# Designing a nanobody against a DUF1285 domain-containing protein

Target, a DUF1285 domain-containing protein: MNQVDALKRLYDQLEGRRAYPVEQWDPPFCGDMDIRIDGDGRWWYRENPIDRPELVRLFAAILKREGHDYMLVTPVEKVRIQVKDVPFVFTRYRILEDQGLTWLALETETGDNVVVSAEHPIELRQRAGESVELPYVEVRNNLWGVPGRALYYRLIEECLVERALPGQGLVWGVQSGGEFYPLSRQVSSG

Starting nanobody, numbered sequentially along the chain: QVQLQESGGGLVQAGDSLRLSCAASGRTLSTYAMGWFRQAPGKEREFVAASTWLTDYADSVKGRFTISRNNAKNTVYLQMNSLKPEDTAVYYCVATRHPLLSLFGGEEDYDYWGQGTQVTVSS

Predicted starting complex, target first:
């Protein structure tokens, strides 16, 4: 009964794109590049959206967090880009089963998969200038994602669990791997 | 300071193969993206292929053209197979010190350009 083994089996059920060993590359810093990820998770080069999905998926695969900076890293150069909030947007979910437990897996628009677990819990965060908290999940190495609007509503409609927690009242959340993860700080009043 | 010299162009028949070479001088370009653009008569320059840590091809040449490089010789190659009359163009060797920019495929993202070599494919 080993959660590491369970997680390995769960990730085997998920098709991911090719991973690059960006943490192993140590190229020189070559300055800023006019690439940005906006608050909706769209990628821009200068003043134009990057309308090539394969290129965006490649850039997402070579993204690395260094302190407060976001870098695109290759074997020969790294450049700094700008990220408004978080670099990833979850657009799909799957329910996986392993040995009697169900697990929530989230997929980013750019093809990364993460199983919600103790290693990748849902964390509620308040965006600057907003009064509500949103569910954030670390995808890898201090790179985070947040559900897009459509996925967020689907999670509420299809996966919501309500729990009465000691000292907190009713809390809305999701189950994954036998654990409860809040999707909001308080029961929605509309 | 960086000079790019193409060679290997010529006249061939449809279905033939041709190999272009581009020798760089002035400095070692092992960390640069190197690649090829082409310009057919009366048309704008278009991206053909680039070699970085990955290879990238224009859709019109995928499966027919192969880019490779020899960093020890500071040279990039374009192997062109199954040539078509539509491949007739002046082929330019290009380089940039920013491999990430080469992935956008725009001519404005390349700093260095050769003088070009003519490839003519007769039907």
């Amino acid at each position: 009964m080993n959660q590491v083994d369970a997680l390995k089996r769960l990730y085997d059920q998920l098709e991911g794109r090719r991973a690059y060993p960006v943490e192993q590359w140590d190229p020189p810093f070559c300055g800023d590049m006019d690439i940005r990820i906006d608050g909706d998770g769209r990628w821009w080069y200068r003043e134009n959206p990057i309308d090539r999905p394969e290129l965006v998926r490649l850039f997402a695969a070579i993204l690395k967090r260094e302190g407060h900076d976001y870098m695109l890293v290759t074997p020969v150069e790294k450049v700094r880009i700008q990220v408004k909030d978080v670099p990833f947007v979850f657009t799909r979910y799957r329910i996986l089963e392993d040995q009697g437990l169900t697990w929530l897996a989230l997929e980013t628009e750019t093809g990364d998969n993460v199983v919600v677990s103790a290693e990748h819990p849902i964390e509620l965060r308040q965006r600057a200038g907003e009064s509500v908290e949103l569910p954030y999940v670390e995808v890898r190495n201090n790179l985070w994602g947040v559900p897009g609007r459509a996925l967020y509503y689907r999670l509420i409609e299809e996966c919501l669990v309500e729990r009465a927690l000691p000292g907190q009242g009713l809390v809305w959340g999701v189950q994954s791997g036998g654990e409860f993860y809040p999707l909001s700080r308080q029961v929605s009043s509309g | 300071q960086v000079q790019l010299q193409e060679s290997g162009g010529g006249l061939v028949q449809a279905g033939d193969s041709l190999r272009l070479s581009c020798a760089a001088s002035g400095r070692t370009l092992s960390t640069y993206a190197m690649g090829w653009f082409r310009q057919a008569p009366g048309k704008e320059r278009e991206f053909v292929a680039a070699s970085t840590w990955l290879t990238d091809y224009a859709d019109s040449v995928k499966g027919r053209f192969t880019i490779s490089r020899n960093n020890a010789k500071n040279t990039v190659y374009l192997q062109m197979n199954s040539l078509k009359p539509e491949d007739t163009a002046v082929y330019y060797c290009v380089a940039t010190r920013h491999p990430l920019l080469s992935l956008f495929g725009g001519e404005e993202d390349y700093d260095y350009w050769g003088q070009g070599t003519q490839v003519t494919v007769s039907s």

All structures and outcomes here were computed from models of the interface, not measured.

## 1. T31→S/L100→F

With the binder swaps T31→S/L100→F, predicted association deteriorated sharply against the template, the best design so far. In CDR1, T31 had touched target V76. In CDR3, L100 had nestled among target M33, T74, E77 and V79, its backbone hydrogen-bonded to E77. The candidate could not be placed reliably, so neither swap could be singled out.

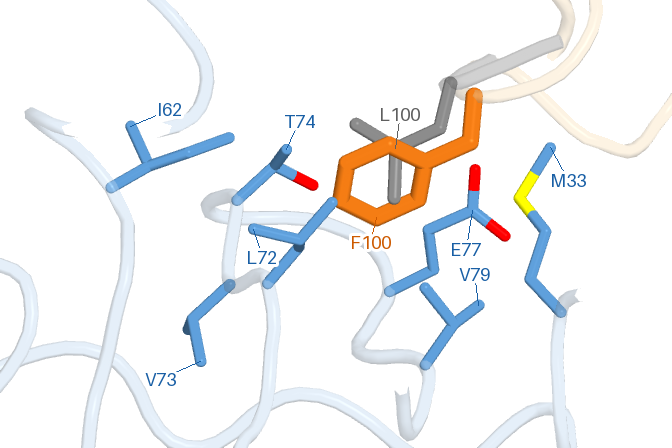
L100→F near target M33, T74, E77 and V79, with the old side chain gray, the new one orange and target residues blue. Here and below, any dashes link polar atoms that lie close in one sampled model; only those that persist from model to model count as bonds in the text.

## 2. L103→D

The predicted effect of L103→D on binding was severely detrimental. This CDR3 leucine had rested against target L55 and made a backbone hydrogen bond to target R52. No dependable pose emerged, perhaps because a carboxylate is costly to bury beside a hydrophobic helix.

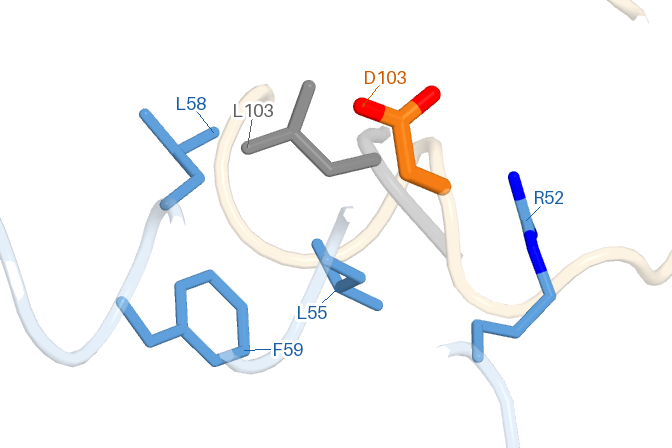
L103→D near target R52, L55, L58 and F59.

## 3. W53→F/L101→Y

The W53→F/L101→Y form was predicted to bind worse than the template. In CDR2, W53 had covered target I62, T74 and P75, whereas the smaller phenylalanine met L58 and T74. In CDR3, tyrosine at 101 kept target M33 but lost Y45. Binder L103 and F104 gained contacts with target F59 and M33, respectively, evidently without compensating.

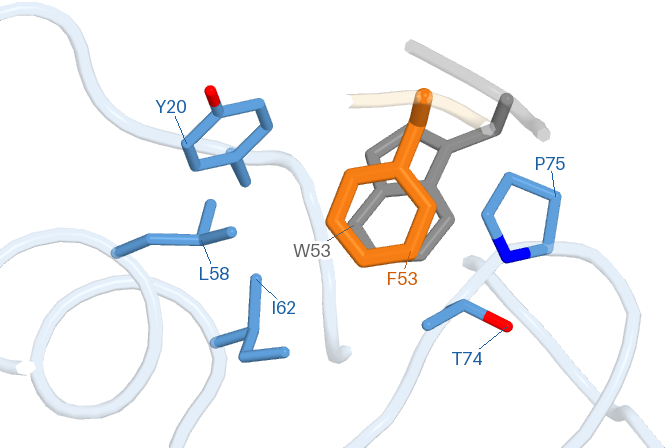
W53→F near target L58, I62, T74 and P75.

## 4. L100→P/F104→S

The candidate carrying L100→P/F104→S fell far short of the template in predicted binding. Binder F104, in CDR3, had lain among target I35, Y45, I50, L55 and F59. Serine offers little to such a hydrophobic pocket, and proline lacks the backbone NH that L100 may have offered to target E77. Without a trustworthy pose, both explanations remained conjecture.

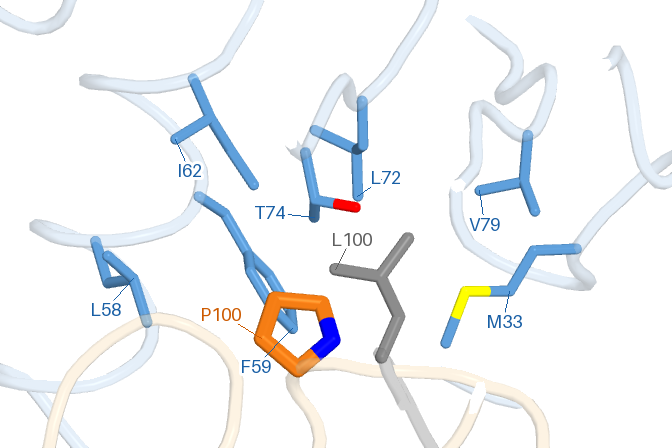
L100→P near target M33, L72, T74 and V79.

## 5. L54→F

The L54→F variant was judged a weaker binder than the template in the prediction. Both side chains at this CDR2 position touched target L58, and binder L103 additionally reached target F59. The contacts did not explain the decline.

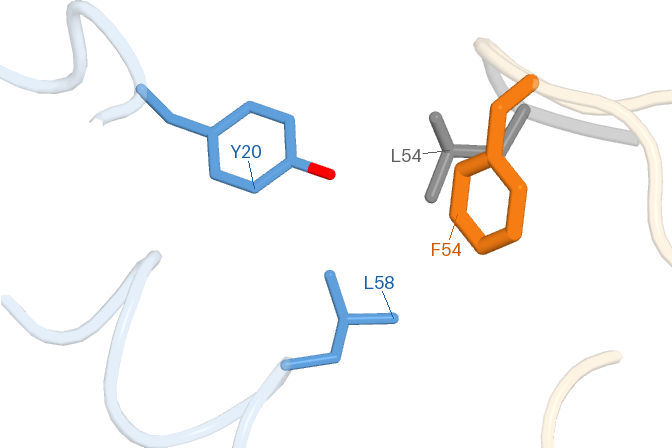
L54→F near target Y20 and L58.

## 6. D109→E

D109→E was expected to improve binding, and this candidate became the template. The CDR3 aspartate had hydrogen-bonded to target Y45. Glutamate kept that bond and also lay against the tyrosine, probably thanks to its extra methylene. Binder L100 picked up target L72 as well.

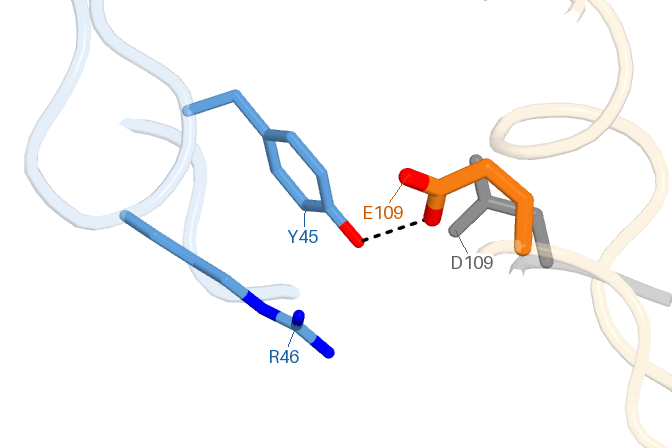
D109→E near target Y45 and R46.

## 7. L100→I

With L100→I, predicted association improved, and the swap joined E109 in the template. Isoleucine retained leucine's contacts with target M33, L72, T74, E77 and V79, including the backbone bond to E77, and added F59. Branching closer to the backbone apparently fitted this largely hydrophobic hollow better.

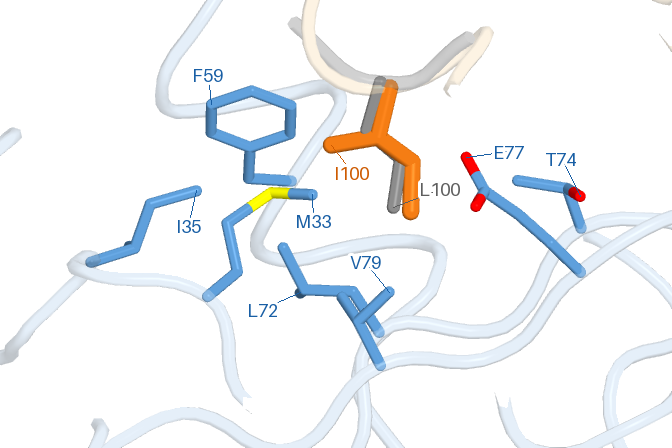
L100→I near target M33, F59, L72, T74, E77 and V79.

## 8. L103→I

The effect of L103→I on computed binding was strongly detrimental. Isoleucine touched target L55 and L58, as leucine did in the current template, but the backbone hydrogen bond to target R52 disappeared. Here a β-branched side chain may have pushed the loop out of bonding position.

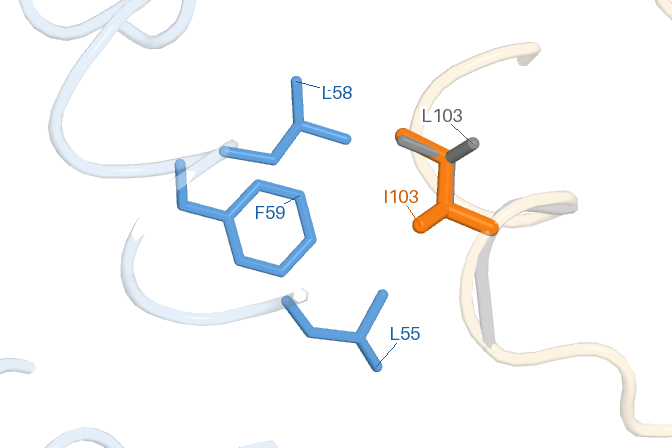
L103→I near target L55, L58 and F59.

## 9. F104→W

Against the target, the F104→W form performed far worse than the template in the model. Tryptophan kept target Y45, I50 and L55, along with a backbone bond to R52 that F104 had by then acquired. It lost I35 and F59, while binder L103 slipped off target L55. The larger ring was probably too bulky to seat fully.

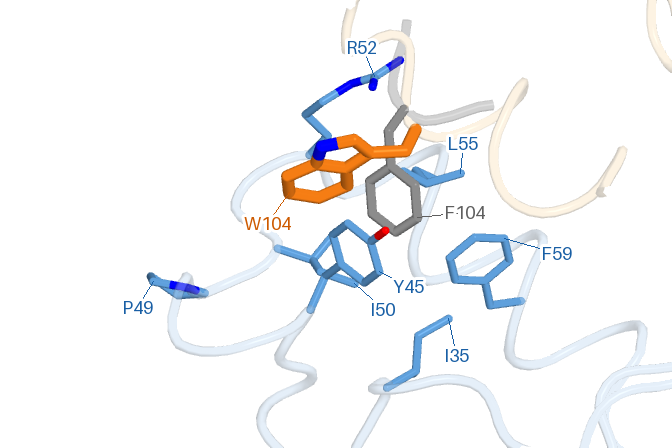
F104→W near target I35, Y45, I50, L55 and F59.

## 10. F104→Y

Carrying F104→Y, the binder underperformed the template in predicted binding. The backbone bond to target R52 survived, but of phenylalanine's pocket partners only Y45 remained, and binder L103 again lost target L55. A salt bridge formed between binder D56 and target R52, yet the pocket seemed a poor home for a hydroxyl.

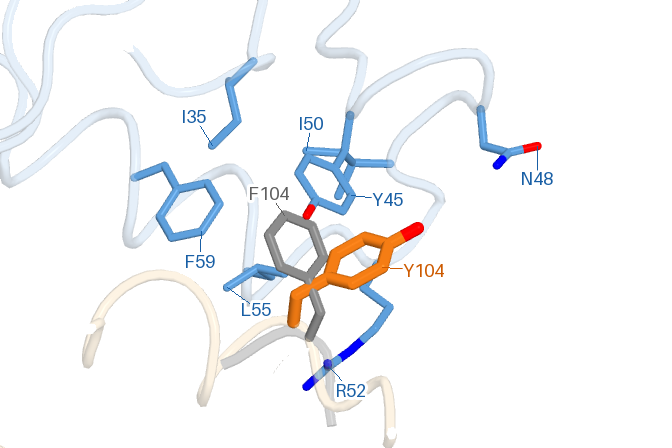
F104→Y near target I35, Y45, I50, R52 and F59.

## 11. L103→H

The L103→H variant's predicted binding was judged about equivalent, and the template kept leucine. Histidine gave up target L55 but held L58 and the backbone bond to R52, while binder W53 gained target Y20, W25 and L58. Beside the isoleucine result, this suggested that the backbone bond mattered more than touching L55.

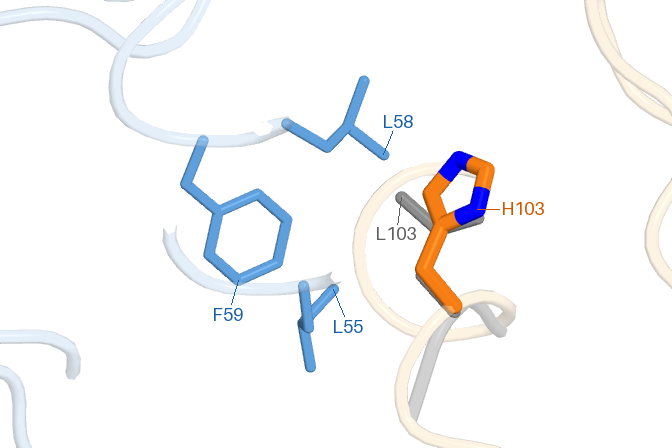
L103→H near target L55, L58 and F59.

## 12. F104→R

F104→R was expected to weaken binding greatly. Arginine kept only target Y45, losing the rest of the pocket and the backbone bond to R52. Binder L103 left target L55 and L58, and a hydrogen bond from binder H98 to target E77 broke, although binder W53 gained target L58. The charge likely resisted burial and unsettled CDR3.

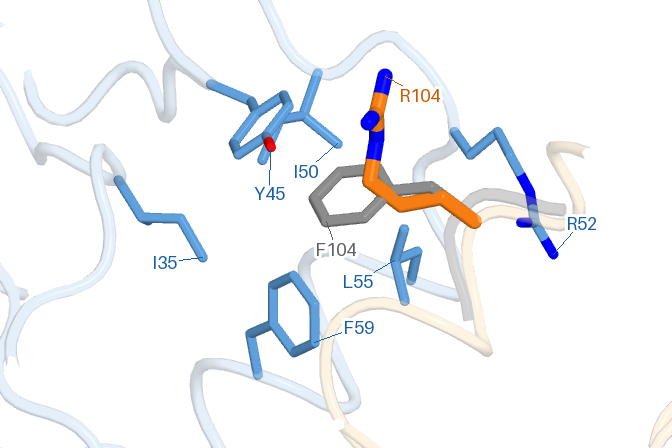
F104→R near target I35, Y45, I50, L55 and F59.

## 13. F104→K

With F104→K, modelled association deteriorated steeply. Where phenylalanine had filled the pocket, lysine merely grazed target Y45. Binder L103 lost target L55, and binder E109 lost its hydrogen bond to Y45. A flexible, charged chain again seemed no substitute for the nonpolar ring.

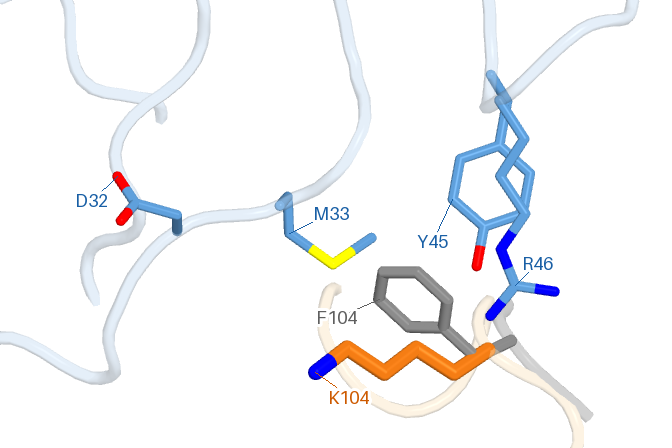
F104→K near target M33, Y45 and R46, with the old binder laid onto the new pose.

## 14. L101→Y

The predicted effect of L101→Y, this time alone, was detrimental. Leucine had spanned target M33 and Y45, while tyrosine held only M33, despite new contacts from binder P99 to target V76 and binder F104 to M33. The compact aliphatic chain apparently fitted better. This swap may therefore have contributed to the third candidate's decline.

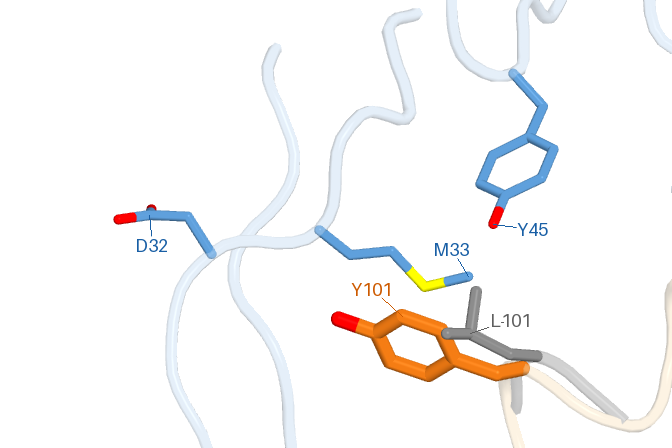
L101→Y near target D32, M33 and Y45.

## 15. T31→N/G105→R

The T31→N/G105→R form performed better than the template in predicted binding, and both swaps were carried forward. Asparagine touched target V76, as threonine had. In CDR3, G105 had made no lasting contact, whereas arginine lay against target R52 despite their like charges, and binder F104 lost its backbone bond to R52. Arginines can stack, which might have helped, but neither swap was tested alone.

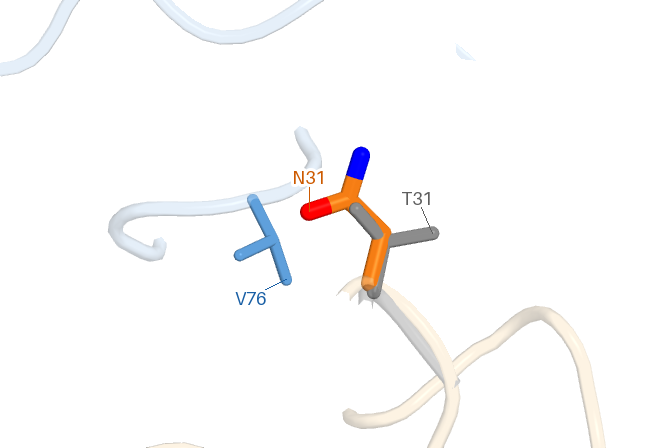
T31→N near target V76.

## 16. R105→H/E109→R

The candidate with R105→H/E109→R trailed the template badly in predicted binding. Histidine still touched target R52, without the clash of charges. Arginine at 109 stayed against target Y45 but lost glutamate's hydrogen bond. That loss, or a positive charge near target R46, could have been responsible, though the two swaps were not separated.

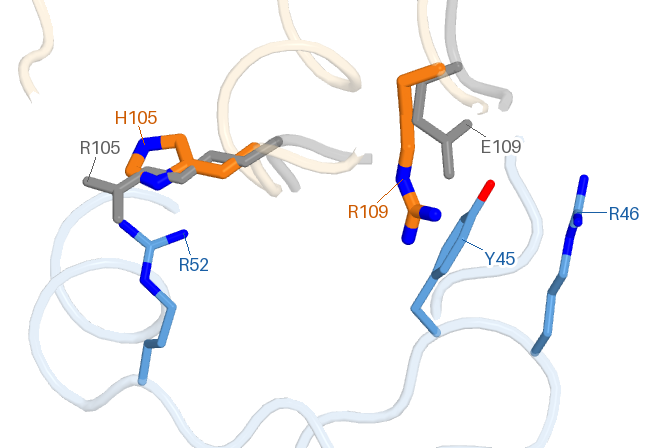
R105→H/E109→R near target Y45, R46 and R52.

## 17. W53→Y

The W53→Y variant's computed binding was judged worse than the template's. Tyrosine hydrogen-bonded to target T74 and E77 and touched V76, but abandoned I62 and P75. Binder H98 and P99 lost target E77, and binder I100 lost target L72, while binder D56 formed a salt bridge with target R52. The new polar bonds apparently could not replace tryptophan's broad coverage.

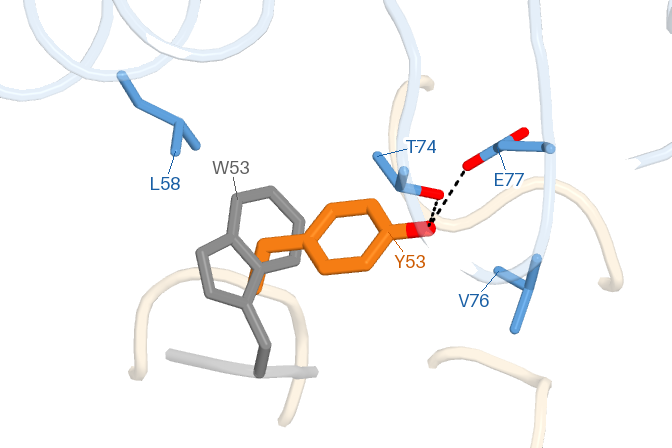
W53→Y near target T74, V76 and E77, with the old binder laid onto the new pose.

## 18. F104→P

F104→P was expected to weaken binding drastically. Proline touched target M33 and Y45 but left I35, I50, L55 and F59. Binder H98, I100 and L101 lost target E77, F59 and Y45, respectively. Salt bridges from binder D56 and E108 to target R52 and R46 evidently could not offset a vacated pocket and a probably distorted loop.

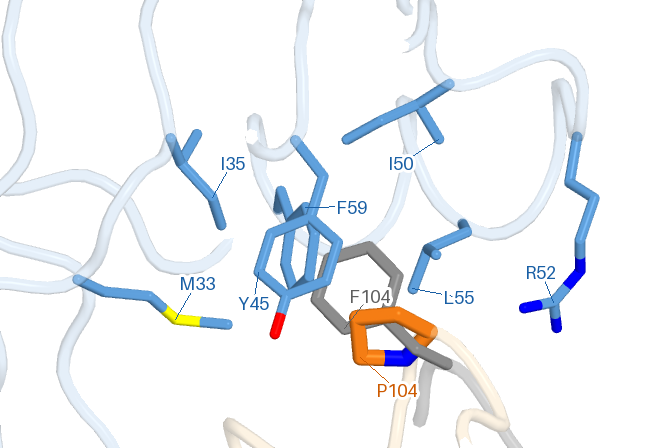
F104→P near target M33, I35, Y45, I50, L55 and F59.

## What the predictions favored

The best design was the fifteenth candidate, carrying T31→N/L100→I/G105→R/D109→E. Its interface was modelled with confidence, and its predicted binding was far better than the starting nanobody's.

Final sequence: QVQLQESGGGLVQAGDSLRLSCAASGRTLSNYAMGWFRQAPGKEREFVAASTWLTDYADSVKGRFTISRNNAKNTVYLQMNSLKPEDTAVYYCVATRHPILSLFRGEEEYDYWGQGTQVTVSS

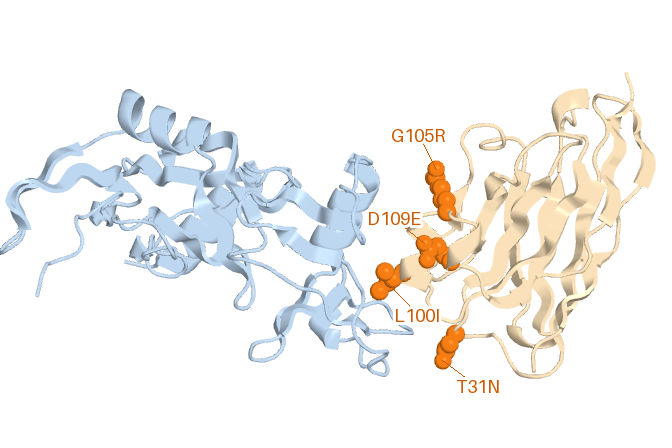
The whole final complex, with the target pale blue, the binder pale orange and side chains that differ from the start as orange spheres.

The predictions favored a closely fitted hydrophobic CDR3. Binder position 104 called for phenylalanine in the pocket of target I35, Y45, I50, L55 and F59, and every replacement fared worse. Position 100 preferred isoleucine, reaching target F59 while keeping its backbone bond to E77, and 101 preferred leucine across target M33 and Y45. Position 103 accepted leucine or histidine, both of which preserved the backbone bond to target R52.

Around this core, the models favored binder E109 bonded to target Y45, W53 over target I62, T74 and P75, and L54 beside target L58. Binder N31 and R105 were supported only as a pair.

The predictions argued against charge, a hydroxyl, proline or extra bulk at binder position 104, aspartate or isoleucine at 103, tyrosine at 53 or 101, and phenylalanine at 54. New salt bridges and hydrogen bonds did not make up for lost hydrophobic fit.